Interviewer: The target is ribosomal-protein-alanine N-acetyltransferase from Bacteroidota: MLNVKLTKTDKINKPLESTISYRIAVASDLDAVVNIENNCFDTEKFNRRQLSYLMFKANGCCFVAIDGDKIVGYISLIKHTRRSNLRIYSLAVDASAQRKHIGQGFIEIAKAYAKENKLSSITLEVRLDNAPAISLYKRNGFSETEILPNYFKYNIDAFRMKVSIE

The starting design is an 83-residue minibinder: MPNLFETGLIDKEEFNKKSDEEIFVMFKNSKRRVLILFGAALDQVPEEDLTEEELALRNLIEESGTRGFDKIAELAISIMRKQ

Computed backbone of the complex, before any changes:
Amino acid sequence: MLNVKLTKTDKINKPLESTISYRIAVASDLDAVVNIENNCFDTEKFNRRQLSYLMFKANGCCFVAIDGDKIVGYISLIKHTRRSNLRIYSLAVDASAQRKHIGQGFIEIAKAYAKENKLSSITLEVRLDNAPAISLYKRNGFSETEILPNYFKYNIDAFRMKVSIE
Amino acid sequence: MPNLFETGLIDKEEFNKKSDEEIFVMFKNSKRRVLILFGAALDQVPEEDLTEEELALRNLIEESGTRGFDKIAELAISIMRKQ
């Protein structure tokens, strides 16, 4: 009974505690997003300047995931309008919230955003050694389209993955 | 807005202190993904408002993603040195 703490006789898939909510990031979220970035990554970190650009200046949108009143994750989406493509530029979930399906929720948001903006595909780059992320993307219809040699620091290769949007 | 420093992604003062070789290494090691964002920013500018170098940068990023990194980085540095 993973993630269910109501009763042991309860076969309910839905906890009674707070559910995860999602919203567009606002200016007061920047400190929390910086903290998530610093806690989730060691070599591919965006600094505060870059996160501010992604949240407030880039052609796209940034969403946060909230558990109670705490920001526990973010996703950064970039529109490439000439290519009719949405790029998942970054997706990070705090370790304390990893078993709450937050990554799945962000993928659903990305698909809805692509449809709303009439974009025909979503792409991303992911480390070849990130099996959990690759599995999440494959379950959501992404497939590998390309291997990018030495894309990440320390010569770590990446998959480029893509899903078509109807 | 074709001035790449106006994105705020790279500090102009820090950039001006570094050689082209140091900037190239910086992009390769930690700022590679910034080049993607430069491409996205230029994509929002009408083509008639882009210089030949800016148009070449936008198109090269679009065609190759990060596969043509060396040429992309060289072109970005060239543009930024003029700004």
């Amino acid at each position: 009974m993973l993630n269910v703490k109501l009763t042991k006789t309860d076969k309910i898939n839905k906890p009674l505690e707070s559910t995860i909510s999602y919203r567009i990031a606002v200016a007061s979220d920047l400190d929390a997003v910086v903290n998530i970035e610093n806690n989730c990554f060691d070599t591919e970190k965006f600094n505060r300047r870059q996160l501010s650009y992604l949240m407030f200046k880039a052609n796209g949108c940034c969403f946060v995931a909230i558990d109670g009143d705490k920001i526990v994750g973010y996703i950064s989406l970039i529109k490439h309008t000439r290519r009719s493509n949405l790029r998942i530029y970054s997706l990070a979930v705090d370790a304390s919230a990893q078993r709450k399906h937050i990554g799945q929720g962000f993928i659903e948001i990305a698909k809805a955003y692509a449809k709303e903006n009439k974009l025909s595909s979503i792409t991303l780059e992911v480390r070849l050694d990130n099996a959990p992320a690759i599995s999440l993307y494959k379950r959501n219809g992404f497939s590998e389209t390309e291997i990018l040699p030495n894309y990440f620091k320390y010569n770590i290769d990446a998959f480029r993955m893509k899903v078509s949007i109807e | 807005m074709p001035n790449l420093f106006e994105t705020g992604l790279i500090d102009k003062e820090e950039f001006n202190k570094k050689s082209d070789e140091e900037i190239f290494v910086m992009f390769k090691n930690s700022k590679r993904r910034v080049l993607i964002l430069f491409g996205a920013a230029l994509d929002q500018v009408p083509e008639e408002d882009l210089t030949e170098e800016e148009l070449a940068l936008r198109n090269l990023i679009e065609e190759s993603g990060t596969r043509g990194f060396d040429k992309i980085a060289e072109l970005a540095i060239s543009i930024m040195r003029k700004q």

What does the site look like?

Designer: The target offers an aromatic and hydrophobic surface, including F46, Y53, L54, Y89 and Y151, with basic residues such as R49, K57, R82 and R83 and the acidic E44 and E146. The binder meets it with an N-terminal loop and helices 3 to 5. All structures and binding effects here come from computation, with nothing measured. Each candidate is compared with the parent, the best design so far.

Interviewer: With E6->D in the binder's loop, is binding tightened or loosened?

Designer: Seemingly neither, in the prediction. E6 only grazes the target's K57, while D6 hydrogen-bonds to it through its backbone. That brings no evident gain, so E6 stays.

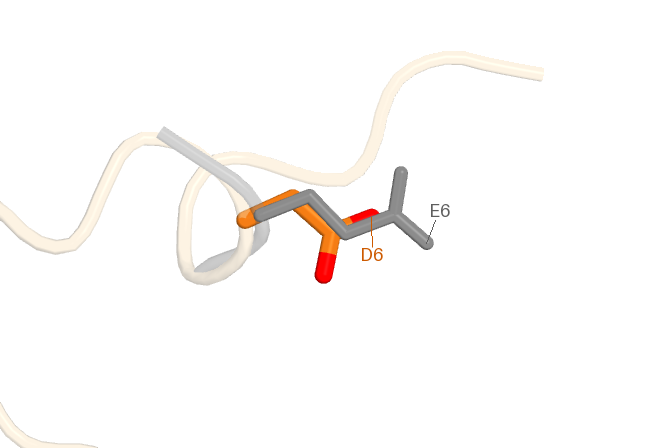
E6->D, with the old side chain gray and the new one orange; target residues, blue in these close-ups, are too distant to be drawn here. In every panel, a dashed line is a polar contact in that particular model; only those that persist from model to model count as bonds in the text.

Interviewer: Rank L9->H with R32->Q against the parent. Which binds more strongly?

Designer: The parent is predicted to. Its loop residue L9 rests against the target's Q50 and Y53, and R32, in helix 3, touches the target's Y151 and hydrogen-bonds to its backbone. The candidate cannot be placed reliably, so its contacts are unknown and neither mutation can be singled out.

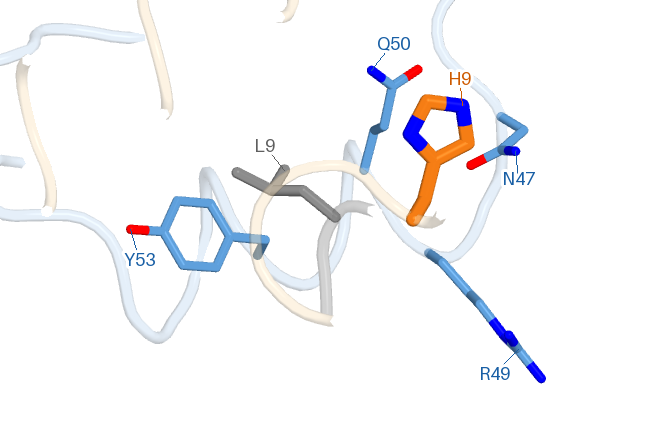
L9->H, with target residues N47, R49, Q50 and Y53.

Interviewer: What happens to binding if we go with L37->Y?

Designer: Predicted binding gets weaker. L37, in helix 3, nestles among the target's Y53, L54, I78 and Y89. Tyrosine trades the last two for F46 and Q50, and hydrogen-bonds to Q50's backbone. The binder shifts, and its L9 loses the target's Q50 and Y53. The new contacts apparently don't repay that rearrangement.

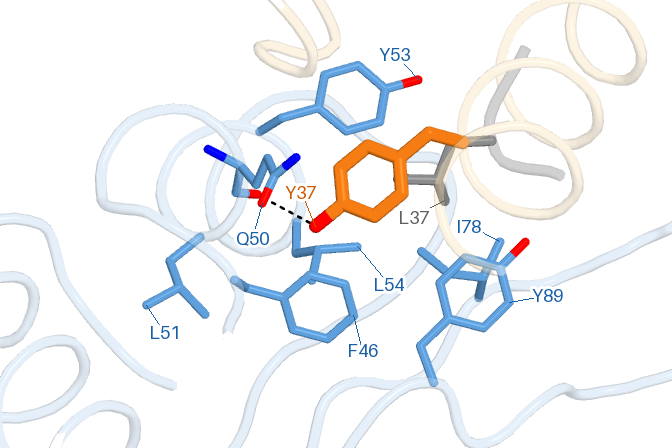
L37->Y, with target residues including F46, Q50, Y53, L54, I78 and Y89.

Interviewer: Do E62->R and R67->Q together tighten or loosen binding?

Designer: They loosen it greatly, going by the model. In the parent, E62 in helix 4 forms a salt bridge with the target's R82 and contacts R83, while R67 in helix 5 pairs with the target's E146. Both charge matches are removed, and no trustworthy pose emerges. This candidate alone can't apportion the damage.

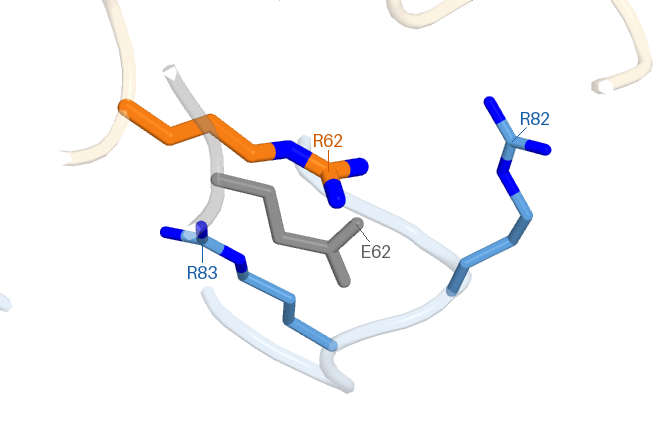
E62->R, with target residues R82 and R83.

Interviewer: Which ranks higher, D43->N or the parent?

Designer: The parent, in computed binding. D43, in helix 3, makes a salt bridge with the target's R82 and a hydrogen bond to its backbone. Asparagine merely brushes the target's K79 through R82. Since the two side chains are similar in size, the charge is probably what matters.

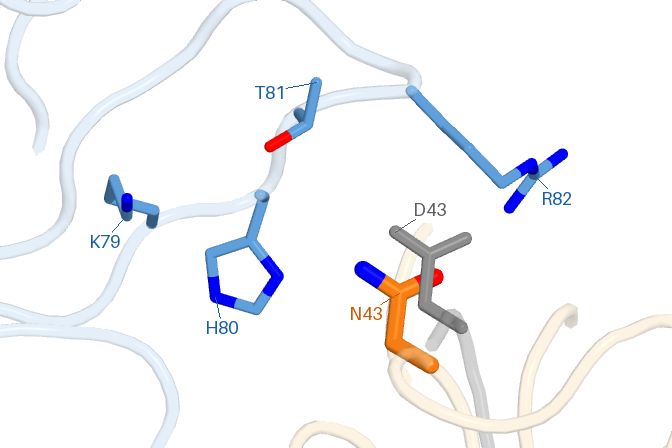
D43->N, with target residues K79, H80, T81 and R82.

Interviewer: What happens with E62->R alone?

Designer: Predicted binding gets much weaker, again without a dependable pose. An arginine replacing the acid beside the target's R82 and R83 plausibly turns attraction into repulsion. This mutation suffices to explain the earlier pair's result, leaving the effect of R67->Q unknown.

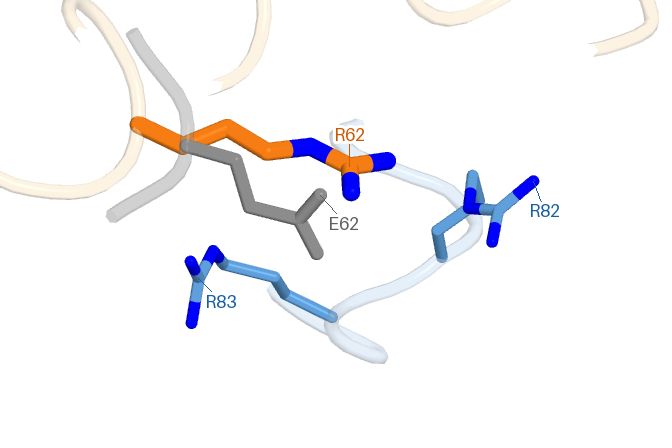
E62->R, with the target's R82 and R83.

Interviewer: Does E6->Q tighten or loosen things?

Designer: Neither, by the look of the prediction. Like glutamate, glutamine scarcely reaches the target's K57. The binder's R33 loses a hydrogen bond to the backbone of the target's Y89, without evident cost. Position 6 seems tolerant in this parent, which we keep.

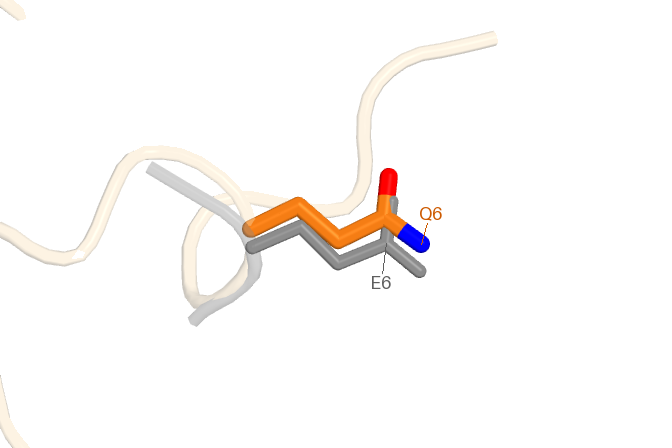
E6->Q, with no target residue near enough to be drawn.

Interviewer: Rank L37->F with A41->E against the parent.

Designer: The candidate appears stronger in the model and becomes the parent. Both positions are in helix 3. F37 lies against the target's F46, Q50, Y53 and L54, giving up I78 and Y89. A41 hardly met the target's Y53, whereas E41 hydrogen-bonds to it through both side chain and backbone.

The binder shifts, gaining salt bridges from its E6 to the target's K57 and from its R32 to the target's E44, while its L9 pulls away. Tyrosine at 37 made similar contacts and fared worse, so E41 is a tempting explanation, but the pair doesn't isolate it.

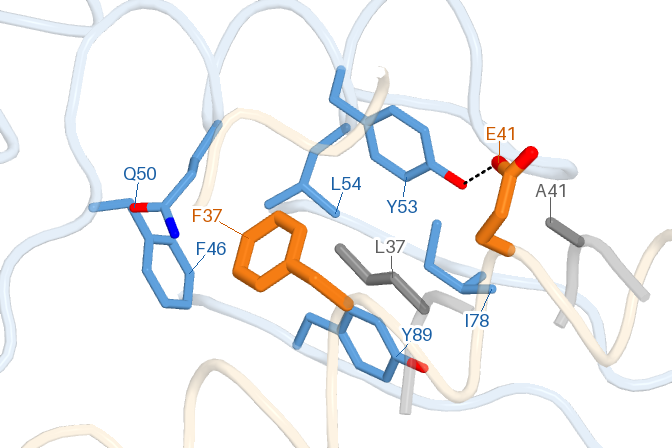
L37->F and A41->E, with target residues F46, Q50, Y53, L54, I78 and Y89.

Interviewer: What if we go with R32->S and E62->V?

Designer: Binding is expected to weaken. Serine at 32 stays against the target's Y151 and F152, with a backbone hydrogen bond to Y151, but loses F46 and the salt bridge with E44. Valine at 62 still touches the target's R83, but cannot form the parent's salt bridges with R82 and R83. Either loss of charge could be responsible.

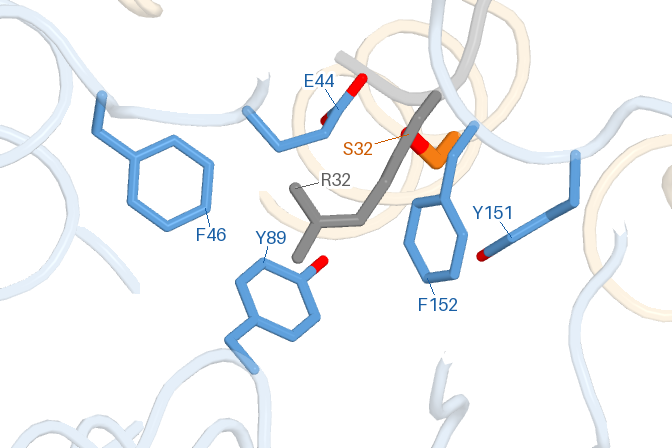
R32->S, with target residues E44, F46, Y89, Y151 and F152.

Interviewer: With E41->Q, is binding tightened or loosened?

Designer: Loosened, as modelled. Glutamine still hydrogen-bonds to the target's Y53, but the bond from the binder's backbone goes, as does the salt bridge between the binder's E6 and the target's K57. A carboxylate is a stronger hydrogen-bond acceptor than an amide, and may hold this region in place better.

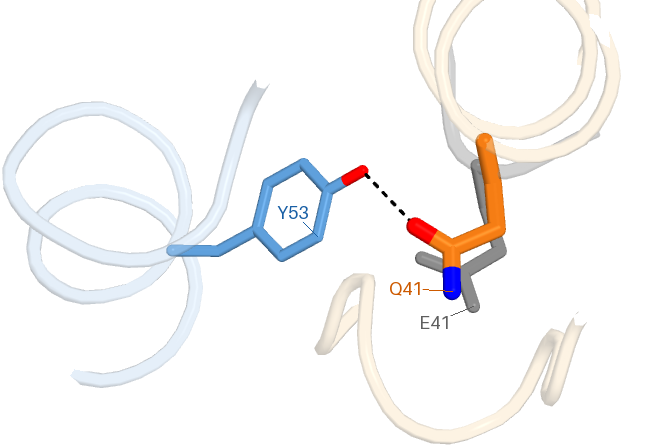
E41->Q, with the target's Y53.

Interviewer: Which binds more strongly, the parent or D11->G with E62->Y?

Designer: The prediction favors the parent. Its loop residue D11 forms a salt bridge with the target's R49, whereas glycine makes no lasting contact. Tyrosine at 62 leans on the target's R83 but, like valine, loses the bridges to R82 and R83. Both mutations take an acid away from arginine, and their costs can't be separated.

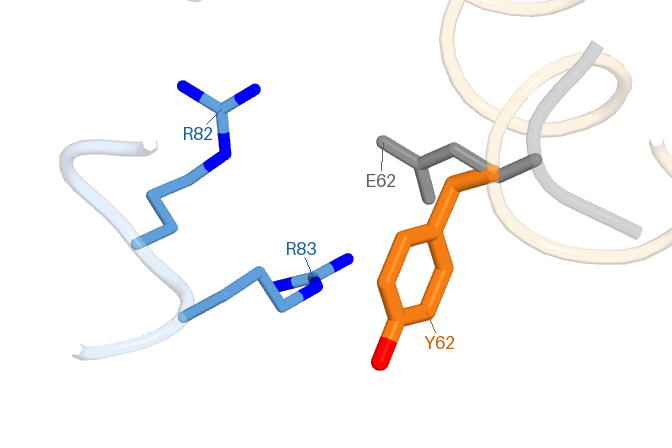
E62->Y, with target residues R82 and R83.

Interviewer: What happens to binding with L9->R and A40->Q?

Designer: It falls sharply in the prediction. Leucine and arginine at 9 both just skim the target's Q50. A40, in helix 3, sits against the target's Y89, while glutamine reaches Y53, A58 and I78 instead and hydrogen-bonds to N59's backbone. Those added contacts don't explain the drop. Glutamine may be too large here, or arginine unwelcome near the target's R49.

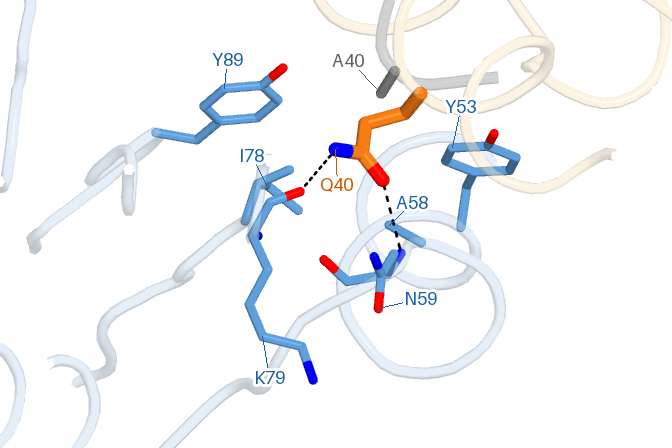
A40->Q, with target residues Y53, A58, N59, I78, K79 and Y89.

Interviewer: Is binding tighter or looser with T7->Q and E41->N?

Designer: Looser, by the look of the model. The loop residue at 7 contacts the target's Y53 either way, but the shorter N41 loses the hydrogen bonds to that tyrosine. The binder's R32 also swaps its salt bridge with the target's E44 for a hydrogen bond to that residue's backbone. Position 41 is the likelier cause, though T7->Q isn't cleared.

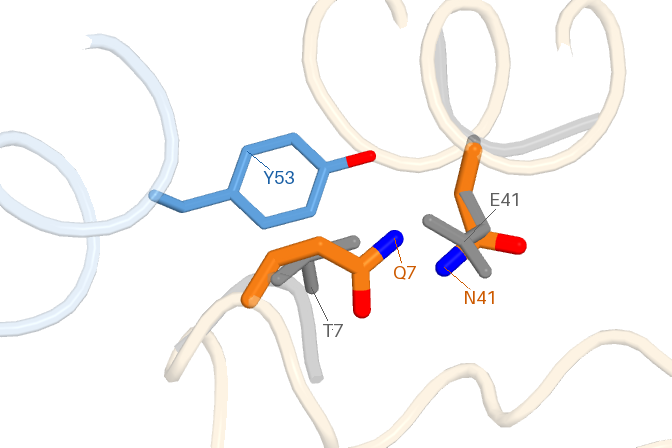
T7->Q and E41->N, with the target's Y53.

Interviewer: How does E41->Y rank against the parent?

Designer: The parent is predicted to bind more strongly. Tyrosine makes only glancing contact with the target's Y53, so no ring stacking replaces the hydrogen bonds. The binder's E6, T7 and R32 lose contacts too. Taken with glutamine and asparagine, this suggests that position 41 needs glutamate's combination of charge and reach.

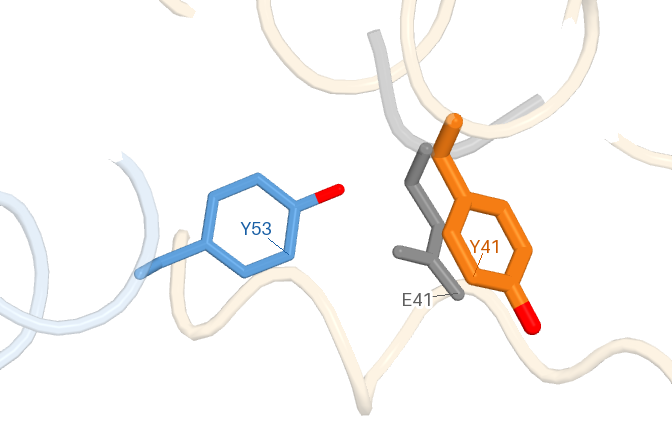
E41->Y, with the target's Y53.

Interviewer: What happens if we go with L9->A?

Designer: Predicted binding improves, and this becomes the parent. Both side chains have only marginal contact with the target's Q50, though the binder's I36 now meets the target's F46. Leucine had already lost its packing in the earlier shift, so trimming it may let the binder settle. The local contacts don't establish why.

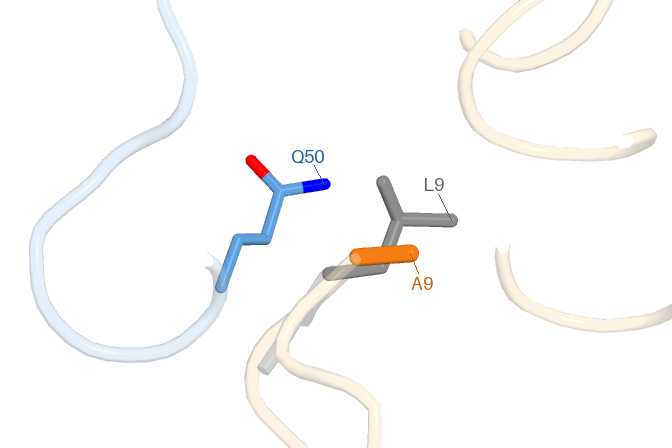
L9->A, with the target's Q50.

Interviewer: Does the binder's Q44->M tighten or loosen binding?

Designer: It loosens it a great deal, according to the model. Q44, in helix 3, hydrogen-bonds to the backbone of the target's N59. Methionine touches the target's A58 and N59 but cannot replace that bond. The binder's G8 also loses its hydrogen bond to the target's N47, and its I36 leaves the target's F46. The polar amide may help seat the whole helix.

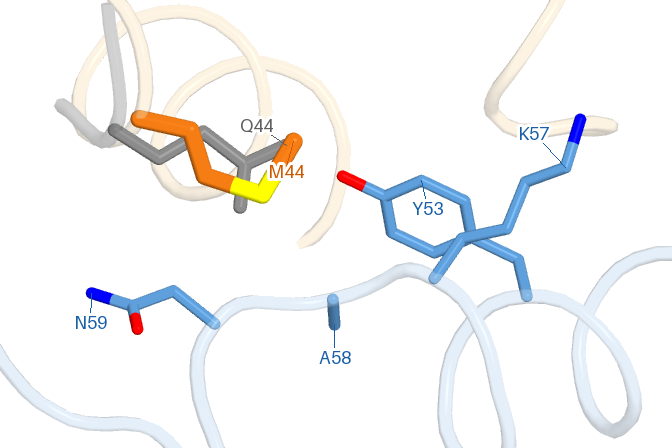
Q44->M, with target residues Y53, K57, A58 and N59.

Interviewer: Rank F37->L with T66->S against the parent.

Designer: The candidate comes out stronger in the prediction, and both mutations carry forward. Leucine returns to 37, keeping the target's F46, Q50 and L54 but releasing Y53. S66, in helix 5, touches the target's Y151 as threonine did. The binder's I36 gains the target's L54, its G8 backbone bond moves from the target's N47 to Q50, and some contacts with the target's Y89 go. Neither mutation can take sole credit, but the interface evidently doesn't require a ring at 37.

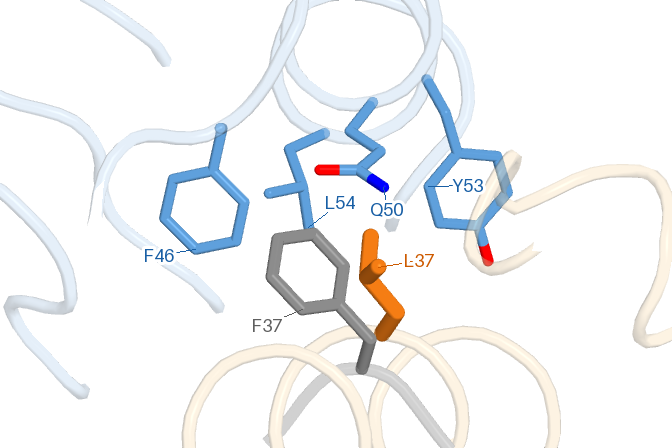
F37->L, with target residues F46, Q50, Y53 and L54.

Interviewer: What happens to binding with K31->H?

Designer: It gets weaker, as computed. K31, in helix 3, hydrogen-bonds to the backbone of the target's N150, while histidine bonds to Y151's backbone instead. The binder's F5 and D11 lose their bonds to the target's R49, and its G8 switches back to the target's N47. Lysine's reach may support a placement that suits that loop better.

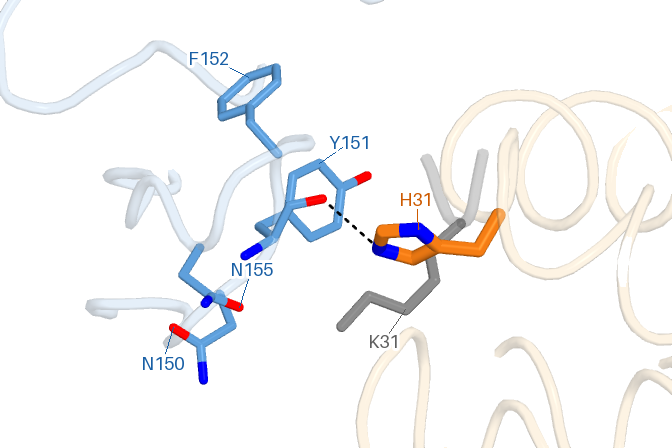
K31->H, with target residues N150, Y151, F152 and N155.

Interviewer: Which design is best overall?

Designer: The one carrying L9->A, A41->E and T66->S, with leucine restored at 37. Its predicted binding is far better than the start's, and its modelled interface is confident. The sequence is: MPNLFETGAIDKEEFNKKSDEEIFVMFKNSKRRVLILFGAELDQVPEEDLTEEELALRNLIEESGSRGFDKIAELAISIMRKQ

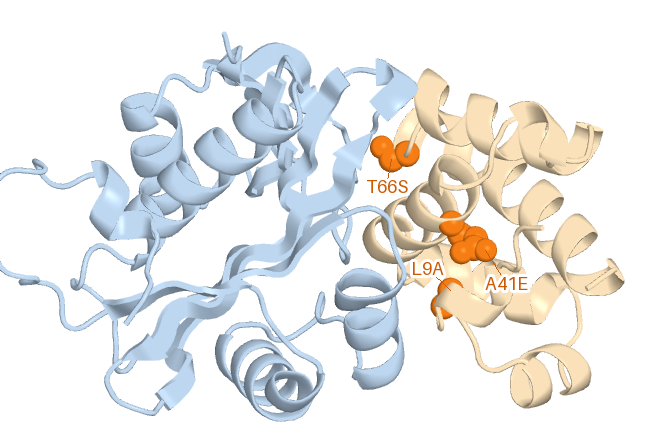
The final complex, with the target pale blue, the binder pale orange and side chains that differ from the start as orange spheres.

Interviewer: So what does this target want from a binder?

Designer: The predictions favor a hydrophobic center, with the binder's I36 and L37 against the target's F46 and L54, surrounded by well-placed polar groups. They favor acids at binder positions 43 and 62, facing the target's R82 and R83, and glutamate at 41 for the target's Y53. They also favor lysine at 31, glutamine over methionine at 44, and a small residue at 9 in the shifted pose.

The binder's D11 pairs with the target's R49, its R67 with E146, and its R32 lies along Y151 and F152. These look worth keeping, though none was changed alone. The predictions argue most strongly against arginine at 62 and methionine at 44, and also against neutralizing 41 or 43, or putting tyrosine at 37. Extra contacts are no guarantee of a gain, especially when they displace others.